Client: A tryptophan lies amid the site on this target, a DUF551 domain-containing protein from Noviherbaspirillum humi. How does the antibody Fv meet it?

Target: MTSDEYIPPWHNVADQKPDVDTTVLIFNAGANEPVWLGWFDGEIWRYIDGMPAMPSHWTEIPGGPEA

Starting Fv: VH: QVQLVQSGAEVKKPGSSVKVSCKASGGSISRDIVGWVRQAPGQGLEWVGSVFPVIGLRNYARKFQGRVTITADKSSNIAYMELTSLRFEDTAVYYCARADPVKSPSGGGKGSLYMDVWGQGTTVTVSS VL: QSALTQPPSASGSPGQSVTISCTGTYNDVGESSYISWYQQHAGKVPKLMIFEDSKRPSGVPDRFSGSKSGNTASLTVSGLQAEDEADYYCSSLESDDPAWVFGGGTKLTVL

The predicted pose of the binder on its target:
């Protein structure tokens, strides 16, 4: 029995944004790796390394409780 | 804090394979990115590859593609690196390291992809 | 691969400041945005000293500072101490691909 049966729904960036400065999964069909880590800085989207990103969708990182 | 403990030293012949384990304790690595970095004698650090189990992503340095497999077992909290078709130049210390994409190494803000926890290293010697 | 260029060595006397440079190829430093720095004492594992260009992990003393200008990131070690003698590596991550790049390393000697 695996704990990853739940996958959070993808949100359209036009409909909803995450809390500012919160790491999430972002989807960009045009990127070398379409599903990667990013965040919304309050004005633009960024990849985890700080570079601008243009995702179409995002979702929260699935996982269990922190140890 | 999370600690990473690696399997012991290996002496291998050219053409053989090695599988190094990296067991986490003091915390889960289920949402972490686990990377493997090697260091040949007297040389610098070289990234081998990484695994991000959350999205099933495995990425390898171009020079190792076709010879390396990196996996993680969430239930045992162990990551593995297997390198095949060993050559003399694969002689190195192999480190596992992890990055927490959610928590910053300074404790605040968004996460980062910097290797803040390292295993002790596993020496692999390729010798005829 | 090693698109990040560091001087092979640097030195200073106790109490002085030493700066180690990390220069990218084709604006790699500027294009890859964030630079990190790792310290490695002889025979020891690497330790993260700086992330996101200038931030310090908890427990790293503030005499270690990082900066970035143009294509060059810099690690400055002020108030140099004997224990700072080590190898130092800069590193970056590709933006949309989880591939790390390390500089060639700089051996810092405390005279």
């Amino acid at each position: 029995m695996t704990s990853d049966e739940y996958i959070p729904p993808w949100h359209n960036v036009a409909d909803q944004k995450p809390d500012v400065d919160t790491t999430v999964l972002i989807f960009n069909a045009g990127a070398n790796e379409p599903v990667w880590l990013g965040w919304f800085d309050g004005e633009i989207w960024r990849y985890i390394d700080g570079m601008p990103a243009m995702p179409s969708h995002w979702t929260e990182i699935p996982g269990g409780p922190e140890a | 804090q999370v600690q990473l403990v690696q399997s012991g030293a290996e002496v291998k012949k050219p053409g053989s394979s090695v599988k190094v384990s990296c067991k986490a304790s003091g915390g889960s690595i289920s949402r972490d990115i686990v990377g493997w970095v090697r260091q040949a004698p007297g040389q610098g650090l070289e990234w081998v590859g990484s695994v991000f189990p959350v999205i099933g992503l495995r990425n390898y340095a171009r020079k190792f593609q076709g010879r390396v497999t990196i996996t993680a077992d969430k239930s045992s909290n162990i990551a593995y690196m297997e390198l095949t078709s060993l050559r003399f130049e694969d002689t190195a210390v192999y480190y596992c390291a992890r990055a927490d994409p959610v928590k910053s190494p300074s404790g605040g803000g968004k996460g980062s992809l910097y290797m803040d926890v390292w295993g002790q290293g596993t020496t692999v010697t390729v010798s005829s | 691969q090693s698109a990040l260029t560091q001087p092979p060595s640097a030195s200073g006397s106790p109490g002085q400041s030493v700066t180690i440079s990390c220069t990218g190829t084709y604006n790699d430093v500027g294009e890859s945005s964030y630079i990190s720095w790792y310290q490695q004492h002889a025979g020891k594992v690497p330790k993260l000293m700086i992330f996101e260009d200038s931030k310090r992990p908890s427990g790293v003393p503030d005499r270690f500072s990082g900066s970035k200008s143009g294509n060059t990131a810099s690690l400055t070690v002020s108030g140099l101490q004997a224990e700072d003698e080590a190898d130092y590596y800069c590193s970056s991550l590709e933006s949309d691909d989880p591939a790390w790049v390390f500089g060639g390393g700089t051996k810092l000697t405390v005279l």

Consultant: That is W36, contacted by H:F52, H:L57, H:L113 and L:P98. H: and L: mark the heavy and light chains, each numbered sequentially; target residues have no prefix. All structures and binding changes here are computed, with none measured in a lab.

Client: What about H:P101F, L:S33R and L:L93F?

Consultant: H:P101 lies against L37 and hydrogen-bonds to T23 through its backbone; the other two only graze the D49 region. The round is predicted to be neutral, so the parent, our running best, stays. L:R33 pairs with D49, H:F101 reaches I48 and L:F93 meets W36, but the pose shifts and the T23 bonds go, perhaps cancelling the gains.

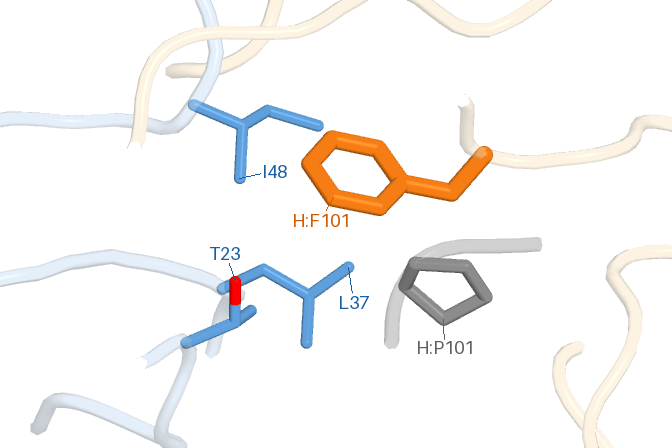
H:P101F near T23, L37 and I48, with the old side chain gray, the new orange and target residues blue. Here and below, any dashes link polar atoms that lie close in one sampled model; the description keeps to bonds found in a majority of the models.

Client: And H:F52L, L:E31D, L:E94T and L:D96E?

Consultant: H:F52 rests on W36 and L37, L:D96 bonds to the N32 backbone, and the glutamates are peripheral. The modelled interaction gets much weaker. No reliable pose emerges, leaving the cause open.

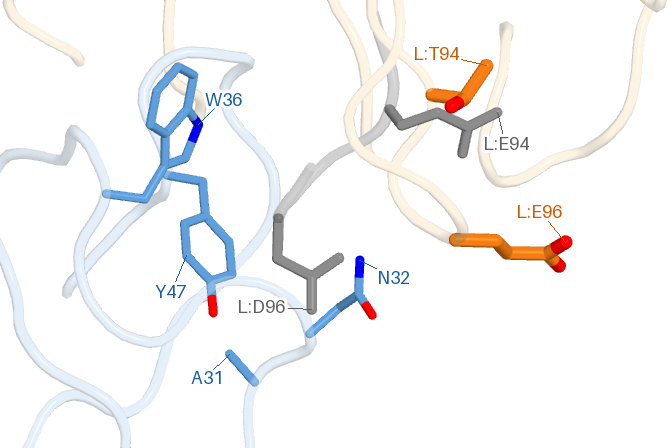
L:D96E and L:E94T near N32, W36 and Y47, on the parent's pose.

Client: How about H:I55D, H:P101V, L:D96Y and L:P98V?

Consultant: H:I55 covers L25 and V35, while the others touch T23, N32 and W36 respectively. These are predicted to weaken binding sharply, with no trustworthy pose. Putting a charge against hydrophobic side chains may contribute.

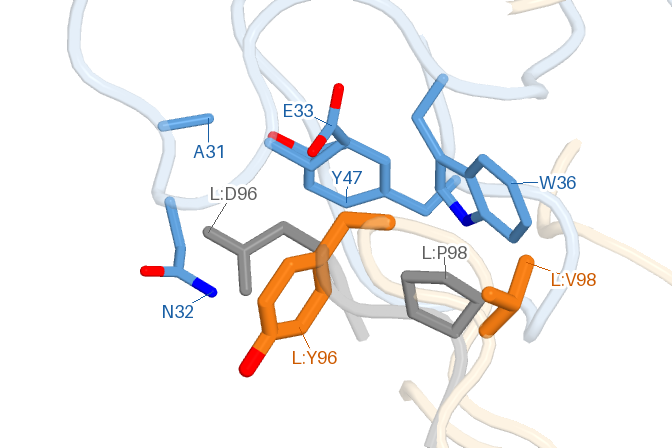
L:D96Y and L:P98V near N32 and W36, on the parent's pose.

Client: What of H:I55L, H:P101N, L:S33D and L:S95P?

Consultant: The first three positions we have met; L:S95 hydrogen-bonds to D49 through backbone and side chain. The variant falls far behind in the prediction. Its placement is uncertain, but proline lacks both serine's hydroxyl and its backbone NH.

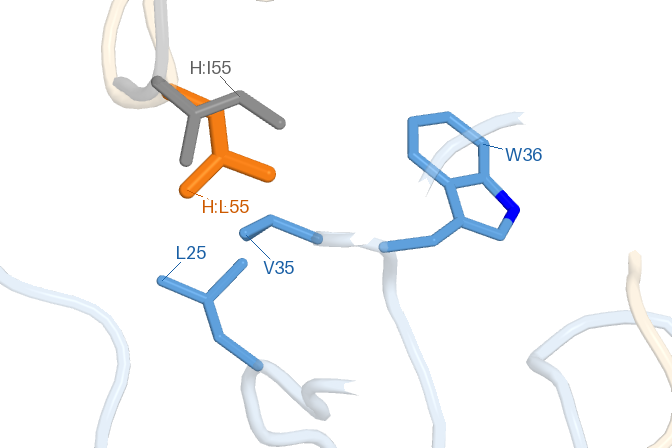
H:I55L near L25, V35 and W36, on the parent's pose.

Client: Suppose we take H:I33L, H:K110R and H:G111P?

Consultant: H:I33 skims W36 and L37, H:K110 lies along D21 and W39, and H:G111's backbone bonds to T23. The set is predicted to strengthen binding and becomes the parent. H:L33 now packs against W36, H:P111 against D21 and W39, and H:R110 against W39, despite R46's positive charge nearby. Fuller cover of the tryptophans and a stiffer CDR-H3 may help, though no substitution is isolated.

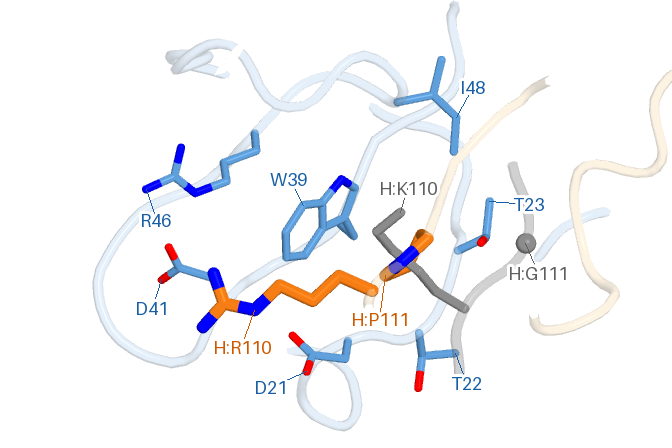
H:K110R and H:G111P near D21, W39 and R46, with the old binder on the new pose.

Client: How do H:L57R, L:Y26L, L:L93N and L:S95L fare?

Consultant: H:L57 contacts E33 and W36, L:Y26 contacts M51, L:L93 brushes the surface, and L:S95 holds D49. They are predicted to destabilize the complex severely. No dependable pose results; losing the serine hydroxyl is one possible cause.

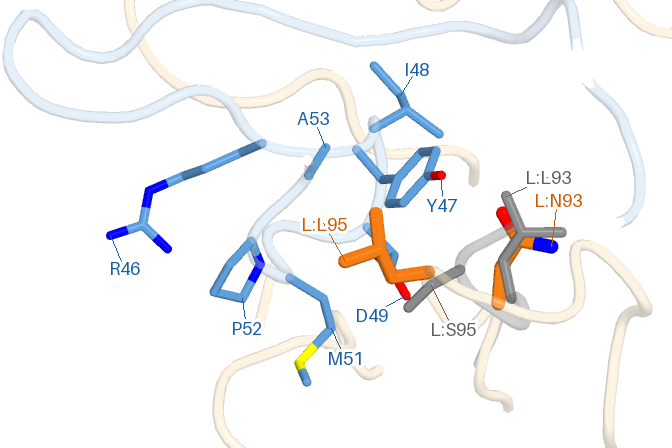
L:S95L and L:L93N near Y47, D49 and M51, on the parent's pose.

Client: And H:R110S, H:P111I, L:Y26R and L:E94L?

Consultant: The heavy pair covers W39, L:Y26 meets M51, and L:E94 hardly reaches D49. This is predicted to be strongly deleterious. H:I111 just grazes T23 and I48, and the rest make no lasting contact. Uncovering W39 and M51 probably costs useful packing.

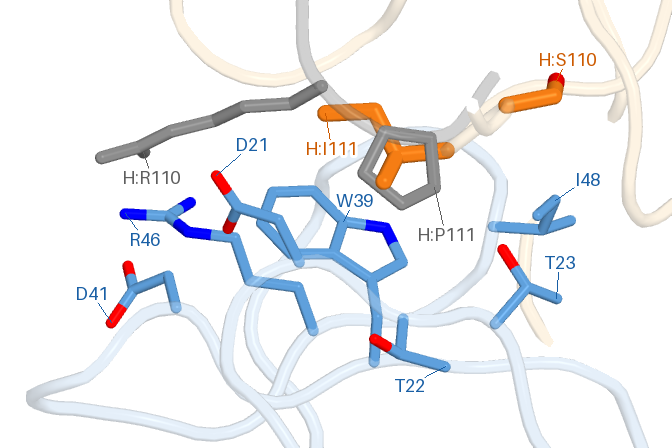
H:P111I and H:R110S near D21, T23 and W39.

Client: What happens with H:F52L, H:S104K, L:S32D and L:S33T?

Consultant: H:F52 sits on L37, H:S104 has no stable partner, and both light-chain serines touch M51. This round comes out ahead in the prediction and is carried forward. L:D32 forms a salt bridge with R46, H:K104 bonds to the D21 backbone, and L:T33 packs against D49 and M51. Elsewhere, H:R110 bonds to the D49 backbone and H:N59 to E33. These polar links plausibly outweigh H:L52's looser contact.

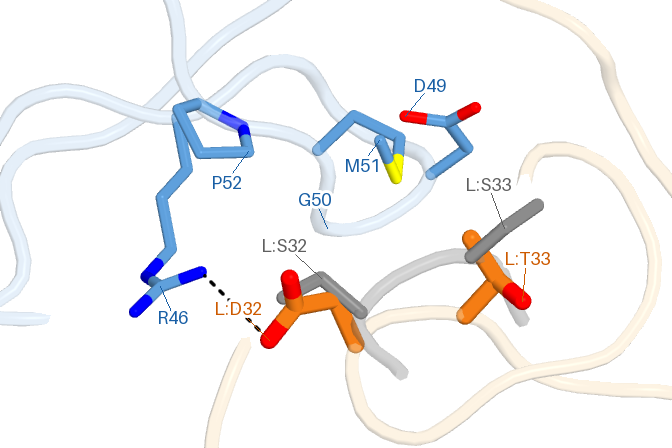
L:S32D and L:S33T near R46, D49 and M51.

Client: What about H:R31W, H:L57M, L:T33K and L:L93H?

Consultant: H:R31 bonds to the backbone of I61 and P62, H:L57 lies on W36, and both light-chain residues touch D49. Predicted binding weakens greatly, without a credible pose. Tryptophan cannot match arginine's spread of hydrogen-bond donors, which may matter.

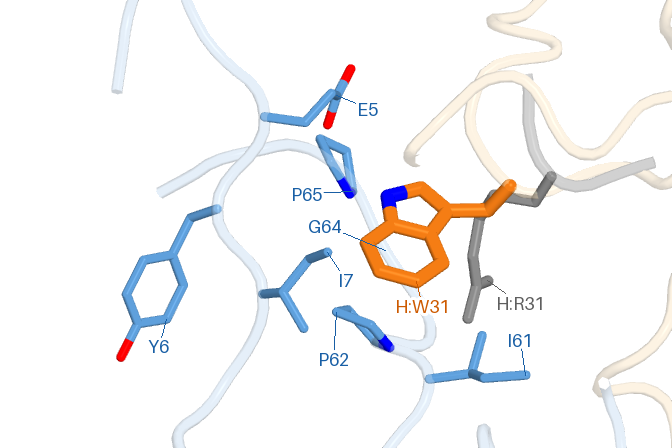
H:R31W near I61, P62 and G64.

Client: And H:G108T, L:G30N and L:E94T?

Consultant: Neither glycine holds the target, and L:E94 only brushes D49. The modelled interaction is essentially unchanged, so the parent stays. L:N30 skims M51, L:T94 skims D49 and H:T108 finds no partner, suggesting these positions contribute little.

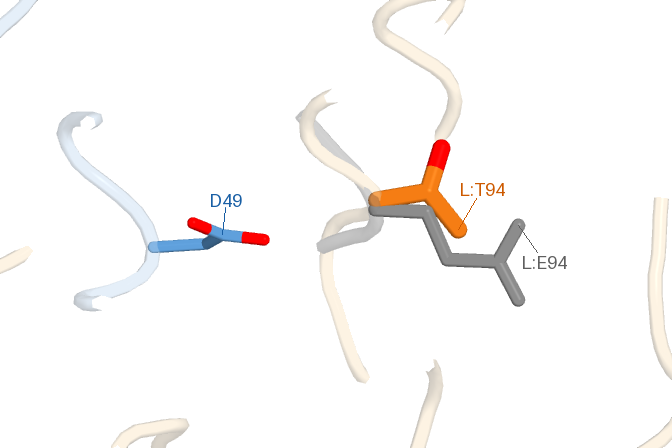
L:E94T near D49.

Client: How about H:R31K, L:Y26H and L:D97T?

Consultant: H:R31 grips the I61–G64 loop, L:Y26 rests on M51, and L:D97 grazes N32. The modelled interaction becomes far weaker. L:T97 gains packing on N32, but L:H26 leaves M51, and H:K31 touches the loop without bonding to it. Positive charge alone seems insufficient there.

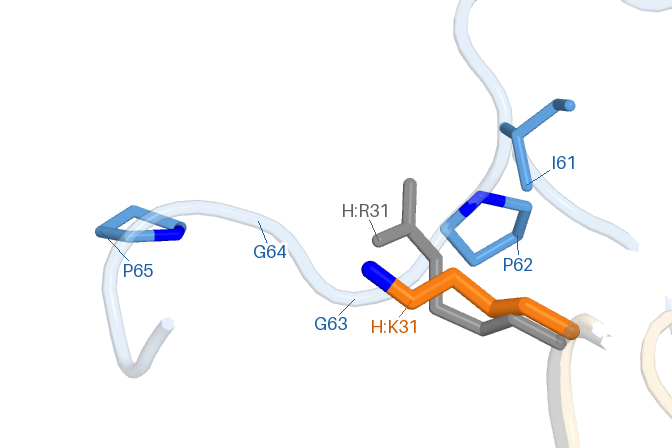
H:R31K near I61, P62 and G63.

Client: What of H:P101M, H:R110W, L:D32Y and L:L93K?

Consultant: H:P101 engages T23 and L37, H:R110 spans W39 and D49, L:D32 pairs with R46, and L:L93 touches D49. The prediction puts this far behind. The pose is unresolved, though tyrosine cannot keep that salt bridge.

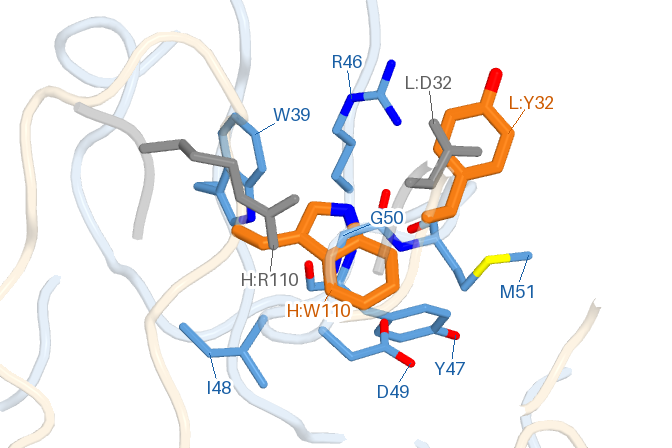
H:R110W and L:D32Y near W39, R46 and D49, on the parent's pose.

Client: Suppose H:L57K, H:N59Q, H:P111L and L:S95N?

Consultant: H:L57 and H:N59 meet E33, H:P111 nestles against D21, T23 and W39, and L:S95 bonds to D49. Together they are predicted to be highly deleterious. With no convincing pose, contacts cannot explain why.

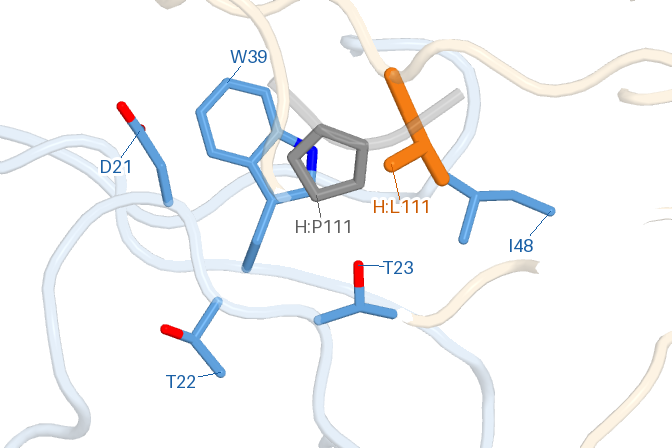
H:P111L near D21, T23 and W39.

Client: And L:S95Y, L:D96S and L:P98S?

Consultant: L:S95 holds Y47 and D49, L:D96 is marginal by now, and L:P98 lies against E33 and W36. These are predicted to weaken binding greatly. L:Y95 adds M51 packing but keeps only the backbone bond to D49, and L:S98 leaves W36. Extra bulk apparently fails to repay those losses.

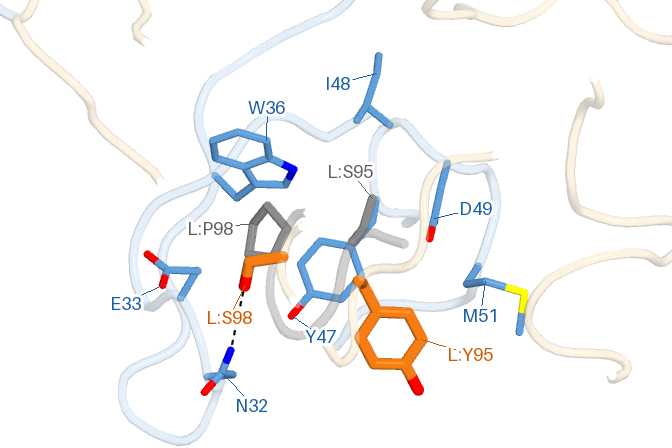
L:S95Y and L:P98S near E33, W36 and D49.

Client: How do H:L33Y, H:S112P, L:Y26D and L:P98T do?

Consultant: H:L33 and L:P98 flank W36, H:S112 skims I48, and L:Y26 covers M51. They are predicted to destabilize the complex heavily. No firm pose emerges; disturbed packing around W36 and M51 is a plausible reason.

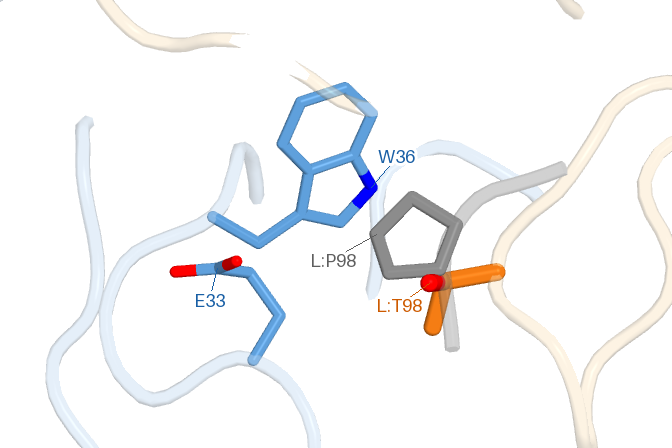
L:P98T near E33 and W36, on the parent's pose.

Client: Which design is best overall?

Consultant: The one carrying H:I33L, H:F52L, H:S104K, H:K110R, H:G111P, L:S32D and L:S33T. It has a confidently modelled interface and far stronger predicted binding than the start.

Final Fv: VH: QVQLVQSGAEVKKPGSSVKVSCKASGGSISRDLVGWVRQAPGQGLEWVGSVLPVIGLRNYARKFQGRVTITADKSSNIAYMELTSLRFEDTAVYYCARADPVKKPSGGGRPSLYMDVWGQGTTVTVSS VL: QSALTQPPSASGSPGQSVTISCTGTYNDVGEDTYISWYQQHAGKVPKLMIFEDSKRPSGVPDRFSGSKSGNTASLTVSGLQAEDEADYYCSSLESDDPAWVFGGGTKLTVL

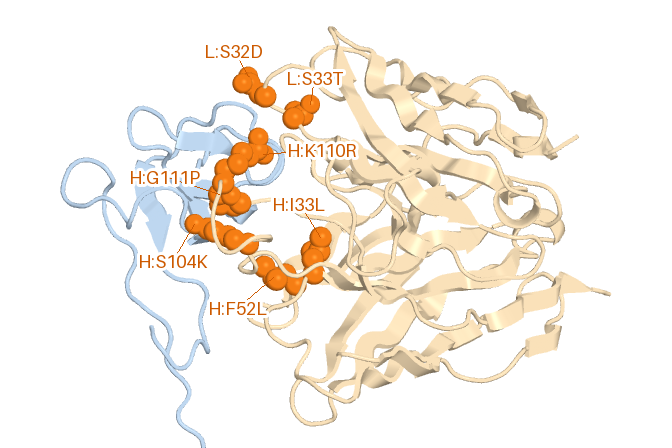
The final complex, with the target pale blue, the binder pale orange and substituted side chains as orange spheres.

Client: What does this target want?

Consultant: The predictions favor nonpolar cover for its exposed hydrophobic residues: H:L33, H:L57 and L:P98 on W36, H:P111 beside H:R110 on W39, H:I55 on L25, and L:Y26 on M51. Around these, they favor well-fitted polar partners: H:R31 for the I61–P62 backbone, H:K104 for the D21 backbone, acidic L:D32 for R46, and small, hydroxyl-bearing L:S95 for D49.

They disfavor replacing L:S95 or H:R31, stripping cover from the tryptophans, and putting charges on the hydrophobic patches. Since every round combines substitutions, each single-position preference remains an inference.